Q: The target is a carrier domain-containing protein from a Planctomycetota bacterium.

Target sequence: MVSVSQVALMIEEAIQAVPGSVDDSIRLGNLDGWDSMGLVIFIELVKEKAGAELSVHGLRACGSCADVQQLILAADSN

Starting minibinder sequence: SEEEKIKKLGKLANKYQEVLKKLRENPEISKEEIRKHRKELNNPLDEVLDDPDLTEEDFELVQKIIKEVYEAEKKAQ

This is the structural model for those sequences.
């Protein structure tokens, strides 16, 4: 089960942000690396780490780490 | 259309090669400068990702292209 904090860490990795700069309350629209490239990297990270297959369109609709967590949980349930 | 999708993929690949060339020509390039070049990829990338004819195999190719820029940025200081 993926936590909101784990989502934040994966986002940090995908956008190569300073460690600790993405907390679970941040608005994703404020992140300077959360763009189409960041989303493509994030999709690969989630597939690798959680086995969930996400879409770019689904991620574009997410405004928070909690939204992303819900998207991952929905994808993981088959 | 398939022809338009292929043009978008070609444009993305060309822009990506331009970025790689700049990275190779400037080994001391900063992470901030790579990120600026990365932002130039957003428009051609969006055109590809929004194409209704994009297949899963096409997306995997996009992932490979984007990952090489990501790895170069990761090595930069």
């Amino acid at each position: 089960m993926v936590s909101v904090s784990q989502v934040a860490l994966m986002i940090e990795e995908a956008i190569q942000a300073v460690p600790g700069s993405v907390d679970d309350s941040i608005r994703l629209g404020n992140l300077d690396g959360w763009d189409s490239m960041g989303l493509v990297i994030f999709i690969e990270l989630v597939k690798e780490k959680a086995g969930a297959e996400l879409s770019v369109h689904g991620l574009r609709a997410c405004g928070s780490c909690a939204d992303v967590q819900q998207l991952i949980l929905a994808a993981d349930s088959n | 259309s398939e022809e338009e999708k292929i043009k978008k993929l070609g444009k993305l690949a060309n822009k990506y090669q331009e970025v790689l060339k700049k990275l190779r020509e400037n080994p001391e390039i900063s992470k901030e400068e790579i990120r600026k070049h990365r932002k130039e990829l957003n428009n051609p990338l969006d055109e590809v990702l929004d194409d209704p004819d994009l297949t899963e195999e096409d997306f995997e190719l996009v992932q490979k292209i984007i990952k090489e820029v990501y790895e170069a940025e990761k090595k930069a200081q």

A: All structures and mutation effects here are inferred from a computer model of the interface, not measured.

Q: The first candidate carries N42L and A72I. In binder helix 2, Asn42 hydrogen-bonds to target Asp35, while Ala72 in helix 3 has no steady target contact. What happens?

A: The modelled interaction gets stronger, and this becomes the parent sequence. Leu42 lies against target Asp35 and Met37, and binder Lys67 now touches target Ile41. Covering a nonpolar methionine may outweigh the lost hydrogen bond, though either mutation could be responsible.

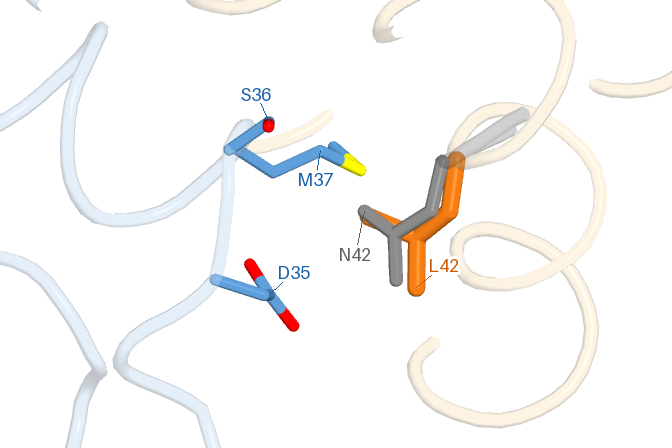
N42L beside target Asp35 and Met37, with the old side chain gray, the new one orange and target residues blue. The close-ups each come from a single predicted structure, whose polar contacts are dashed; a bond that most other predictions lack is treated as absent in the text.

Q: What about Q63M and Y70R in helix 3? Gln63 touches target Val40, and Tyr70 lies against target Ala14, Gln16 and Ile41 while hydrogen-bonding to the Glu13 backbone.

A: Predicted affinity falls sharply. Met63 adds target Glu44, while Arg70 bonds to the backbone of target Ala14 instead of Glu13, and binder Leu41 and Leu42 lose target Met37. Arginine may be a poor substitute for the ring on this partly nonpolar patch.

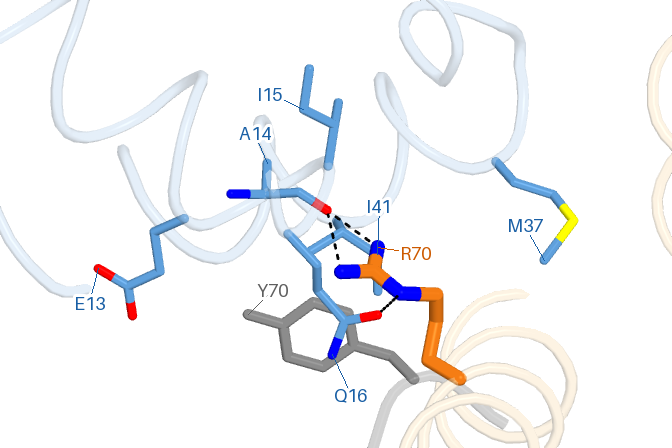
Y70R with target Glu13, Ala14, Gln16 and Ile41.

Q: And L42F with E73R? Leu42 touches target Asp35 and Met37, and Glu73 in helix 3 rests against target Gln16.

A: That is a large predicted loss. Phe42 keeps both neighbours and Arg73 hydrogen-bonds to target Gln16, but binder Arg35, Lys39 and Lys67 each lose a contact. The bulkier side chains may shift how the helices sit.

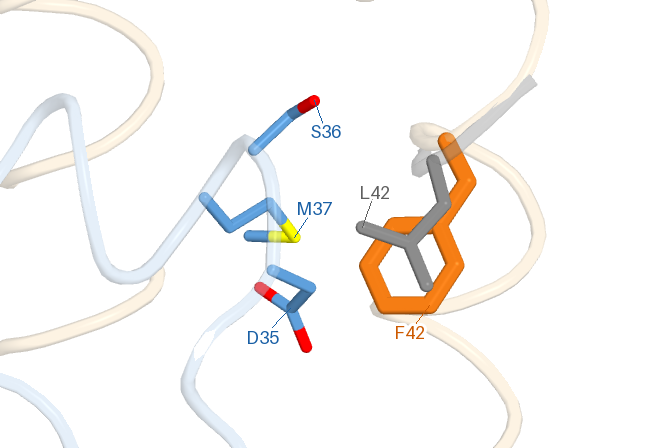
L42F near target Asp35, Ser36 and Met37.

Q: Next come D46R and K67A. Asp46 in helix 2 hydrogen-bonds to target Ser36 and forms a salt bridge with target Arg60; Lys67 touches target Ile41.

A: By the model, this candidate is far less likely to bind, and it has no reliable placement on the target. Putting a positive charge beside target Arg60 is a plausible cause, although K67A may contribute.

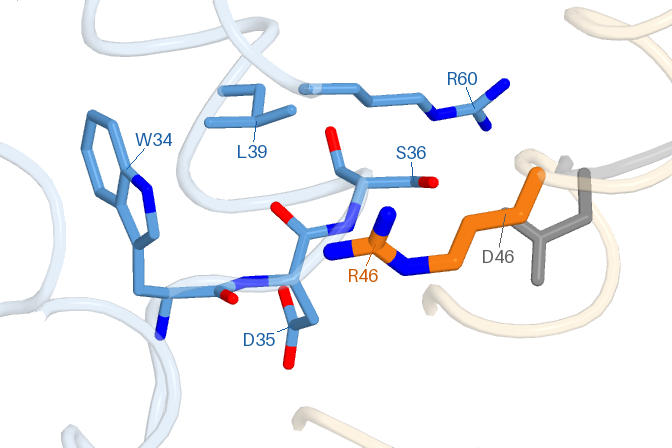
D46R laid onto the earlier design's pose, near target Ser36 and Arg60.

Q: How do L42Y and E73F fare, replacing the leucine on target Asp35 and Met37 and the glutamate on target Gln16?

A: The modelled interaction gets much weaker. Tyr42 hydrogen-bonds to target Asp35 but leaves Met37, and Phe73 finds no lasting partner. As with Phe42, a ring may fit less well than leucine, though both candidates also change position 73.

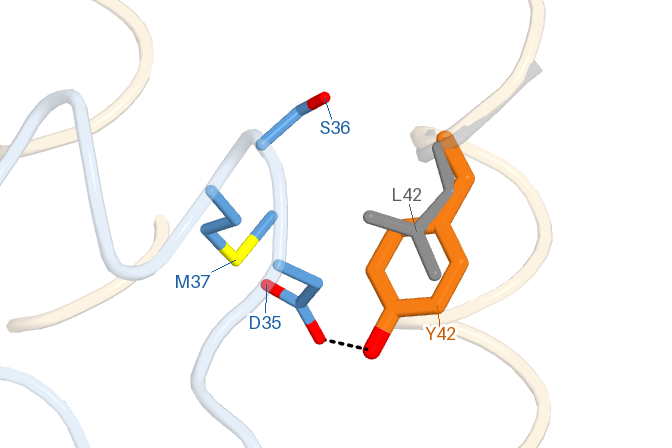
L42Y beside target Asp35 and Met37.

Q: What of L49A with E73Q? Leu49 in helix 2 sits against target Val40 and Val56, and Glu73 against target Gln16.

A: Predicted affinity drops steeply, and the model cannot settle on a bound arrangement. Alanine is probably too short to cover the two valines, but this pair alone cannot separate the mutations.

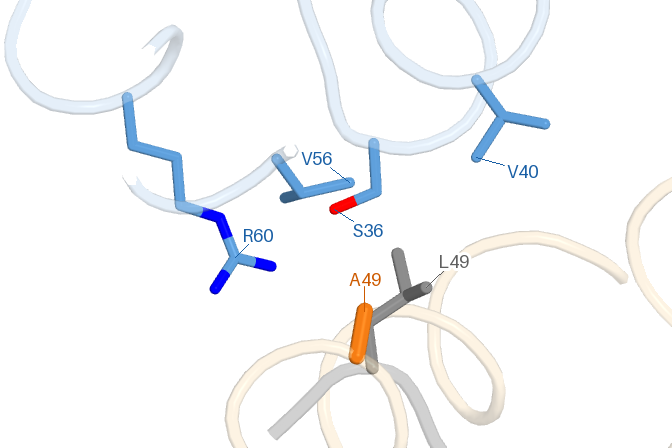
L49A laid onto the earlier design's pose, with target Val40 and Val56.

Q: Consider R35K and K67Q. Binder Arg35, in helix 2, hydrogen-bonds to the backbone of target Ile15, and Lys67 touches target Ile41.

A: Predicted binding is about the same, so the parent sequence stays. Lys35 holds no steady contact, and Gln67 only grazes target Ile41 and Glu44. Neither original contact seems essential.

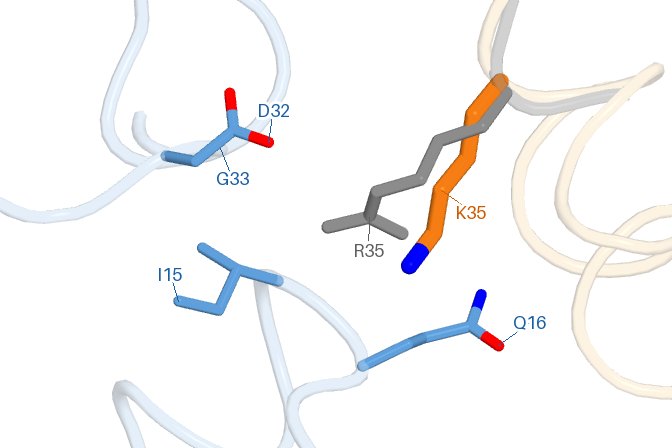
R35K near target Ile15 and Gln16.

Q: And L45R with I66Y? Leu45 in helix 2 meets target Ser36 and Met37; Ile66 in helix 3 meets target Met37, Val40 and Ile41.

A: A large predicted loss follows, with no dependable complex to inspect. A charge and a bulky ring probably both fit poorly in the nonpolar middle of the interface.

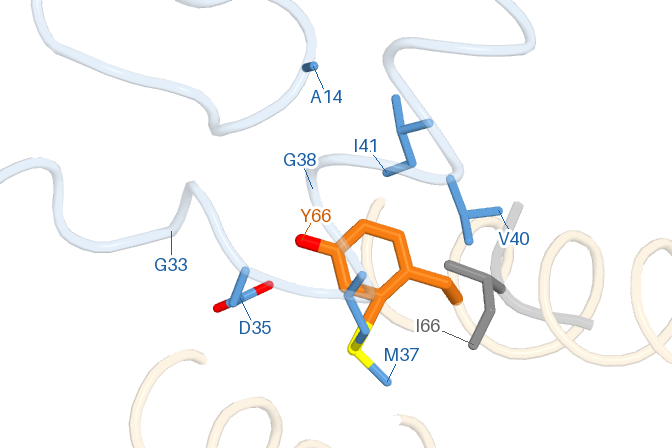
I66Y among target Met37, Val40 and Ile41.

Q: What do D50N and K67L do? Asp50 in helix 2 forms a salt bridge with target Arg60, and Lys67 leans on target Ile41.

A: The modelled interaction hardly changes, and neither is kept. Asn50 hydrogen-bonds to target Arg60, and Leu67 touches target Ile41 and Glu44. A neutral polar partner may be enough for that arginine.

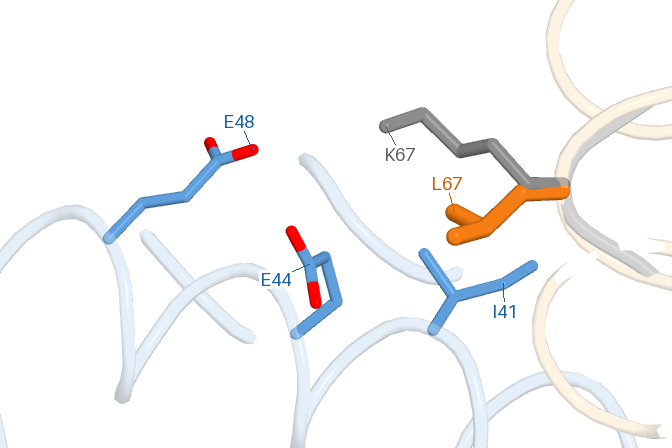
K67L with target Ile41 and Glu44.

Q: L42N restores the starting asparagine, alongside E73K. What comes of replacing Leu42 at target Asp35 and Met37, and Glu73 at target Gln16?

A: The candidate is less likely to bind, by the model. Asn42 regains its bond to target Asp35, but it and binder Leu41 lose target Met37, while Lys73 still touches target Gln16. This fits a benefit from leucine, though the charge reversal could also matter.

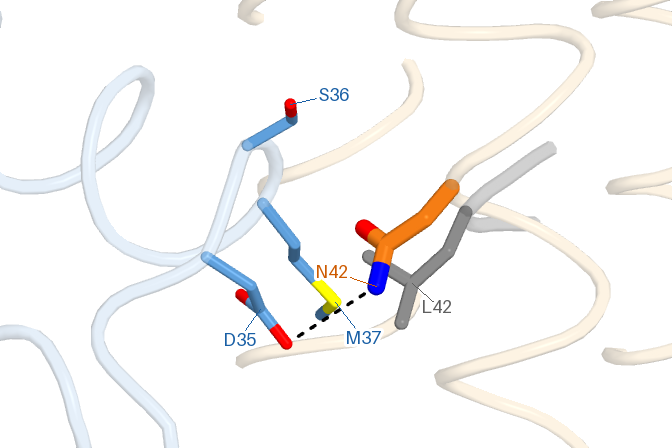
L42N beside target Asp35 and Met37.

Q: How about L49W and D50G, where Leu49 covers target Val40 and Val56 and Asp50 pairs with target Arg60?

A: Predicted affinity falls a long way. Trp49 still reaches both valines, but Gly50 loses the salt bridge, and binder Phe59 comes off target Val40. Tryptophan may crowd its neighbours, and glycine may loosen the helix.

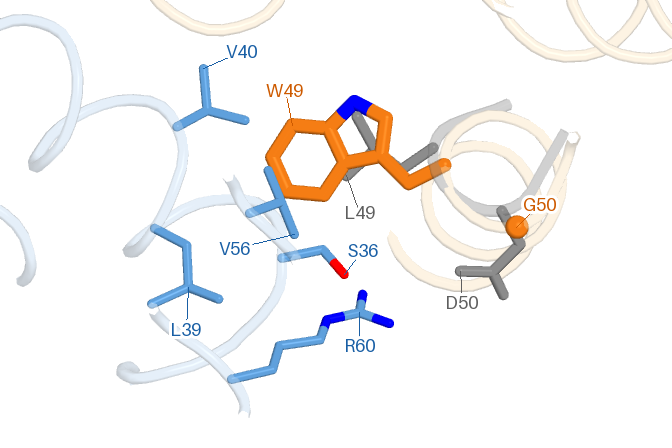
L49W and D50G with target Val40, Val56 and Arg60.

Q: S30T lies in a binder loop and I65M in helix 3. Neither old residue steadily touches the target. What is the result?

A: It is a predicted gain, and both mutations join the parent sequence. Neither new residue makes steady target contact. Binder Arg35 gains a bond to the backbone of target Gln16, while binder Lys39 loses its salt bridge to target Asp32. These contacts do not clearly explain the gain.

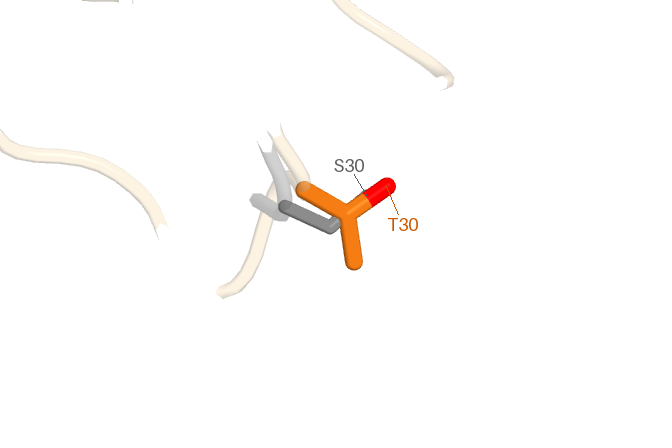
S30T, with no target residue close enough to be drawn.

Q: Now take L49K and Y70F. Leu49 covers target Val40 and Val56, and Tyr70 bonds to the target's Glu13 backbone while touching its Ala14, Gln16 and Ile41.

A: The modelled interaction weakens greatly. Phe70 keeps the other contacts but lacks the hydroxyl for target Glu13. Lys49 trades target Val40 for Ser36, and binder Asp46 loses its bridge to target Arg60. The missing hydroxyl, the charge on a nonpolar patch, or both could be responsible.

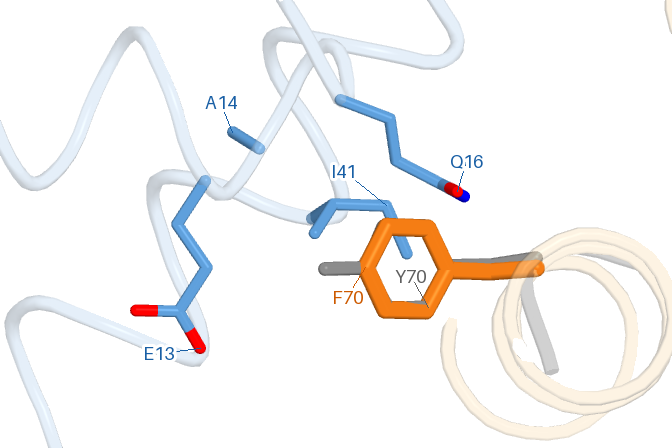
Y70F with target Glu13, Ala14, Gln16 and Ile41.

Q: What about R35K with Q77N? Arg35 now bonds to the backbone of target Gln16, and Gln77, at the binder's end, has no regular target partner.

A: Predicted affinity holds about level, and the parent sequence stands. Lys35 only brushes target Ile15 and Gln16, and Asn77 stays free of steady contact. The arginine's bond again looks dispensable.

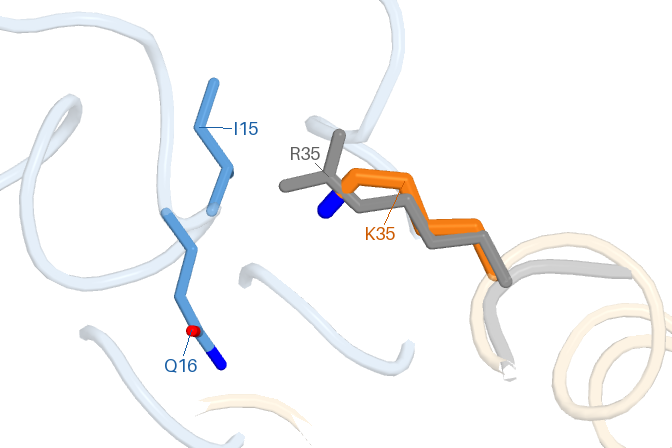
R35K beside target Ile15 and Gln16.

Q: And R35K with E73Q, changing two residues that both contact target Gln16?

A: By the model, binding is about as likely as before, and neither is carried forward. Lys35 makes no lasting contact, while Gln73 still rests on target Gln16, which apparently does not require a negative partner.

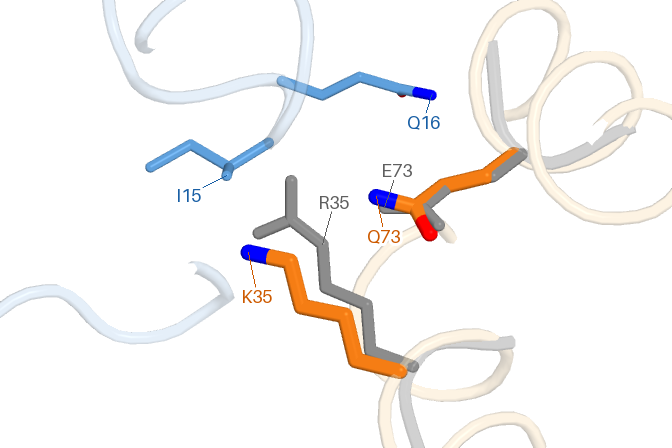
E73Q and R35K with target Ile15 and Gln16.

Q: What follows from R38K and D46T in helix 2? Arg38 forms a salt bridge with target Asp35 and touches target Met37; Asp46 engages target Ser36 and Arg60.

A: The predicted loss is large, and the binder's placement becomes uncertain. Threonine cannot supply aspartate's charge, and lysine may not match arginine's reach. Both candidates that replace Asp46 fare badly, though neither changes it alone.

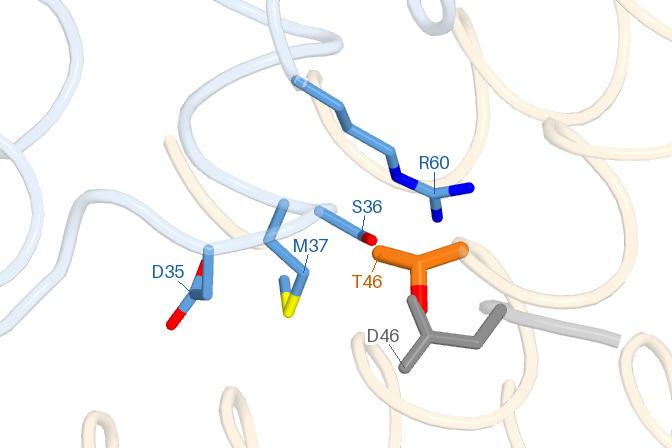
D46T laid onto the earlier design's pose, near target Ser36 and Arg60.

Q: How do E25A and E73Q compare with the parent sequence? Glu25 in helix 1 has no steady target contact, and Glu73 touches target Gln16.

A: There is essentially no predicted change, so neither is kept. Ala25 gains no contact, and Gln73 retains target Gln16. With E73Q tolerated again, L49A is the likelier cause of their earlier joint loss.

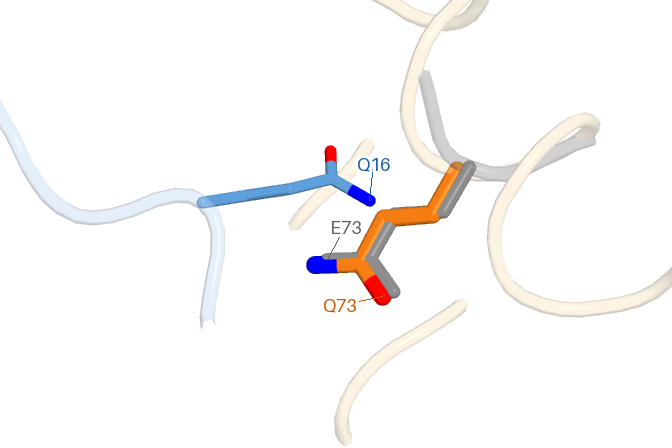
E73Q beside target Gln16.

Q: Which design comes out best overall?

A: It is the one carrying S30T, N42L, I65M and A72I, which by the model is far more likely to bind than the start and has a confidently predicted interface.

Final sequence: SEEEKIKKLGKLANKYQEVLKKLRENPEITKEEIRKHRKELLNPLDEVLDDPDLTEEDFELVQKMIKEVYEIEKKAQ

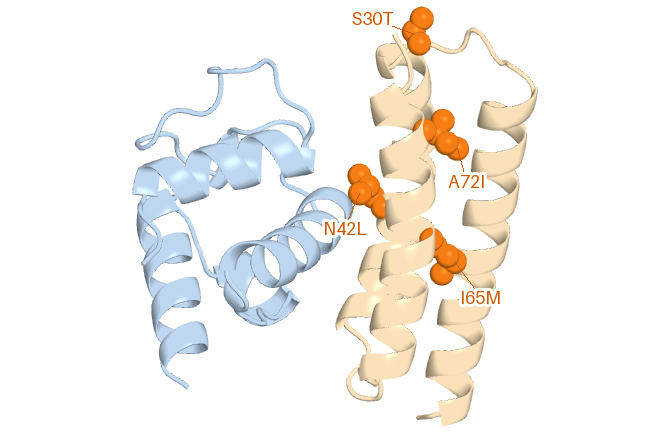
The whole final complex, with the target pale blue, the binder pale orange and side chains that differ from the start as orange spheres.

Q: What does this target want from a binder?

A: The predictions favor nonpolar cover over target Met37, Val40, Ile41 and Val56. The binder supplies it with leucines at 41, 42, 45 and 49, plus Phe59, Ile66 and Val69. Around that core, they favor keeping binder Tyr70, whose ring lies on target Ile41 and whose hydroxyl reaches the target's Glu13 backbone. They also favor matching charges: binder Asp46 at target Ser36 and Arg60, and binder Arg38 at target Asp35.

The binder's edges are more forgiving, accepting lysine at 35, asparagine at 50, glutamine or leucine at 67 and glutamine at 73. Thr30, Met65 and Ile72 accompany predicted gains without steadily touching the target.

The predictions disfavor candidates with rings at 42, 49 or 66, positive charges at 45, 46, 49, 70 or 73, alanine at 49, glycine at 50, or any tested replacement of Asp46 or Tyr70. Because the mutations come in pairs, each of these preferences remains an inference.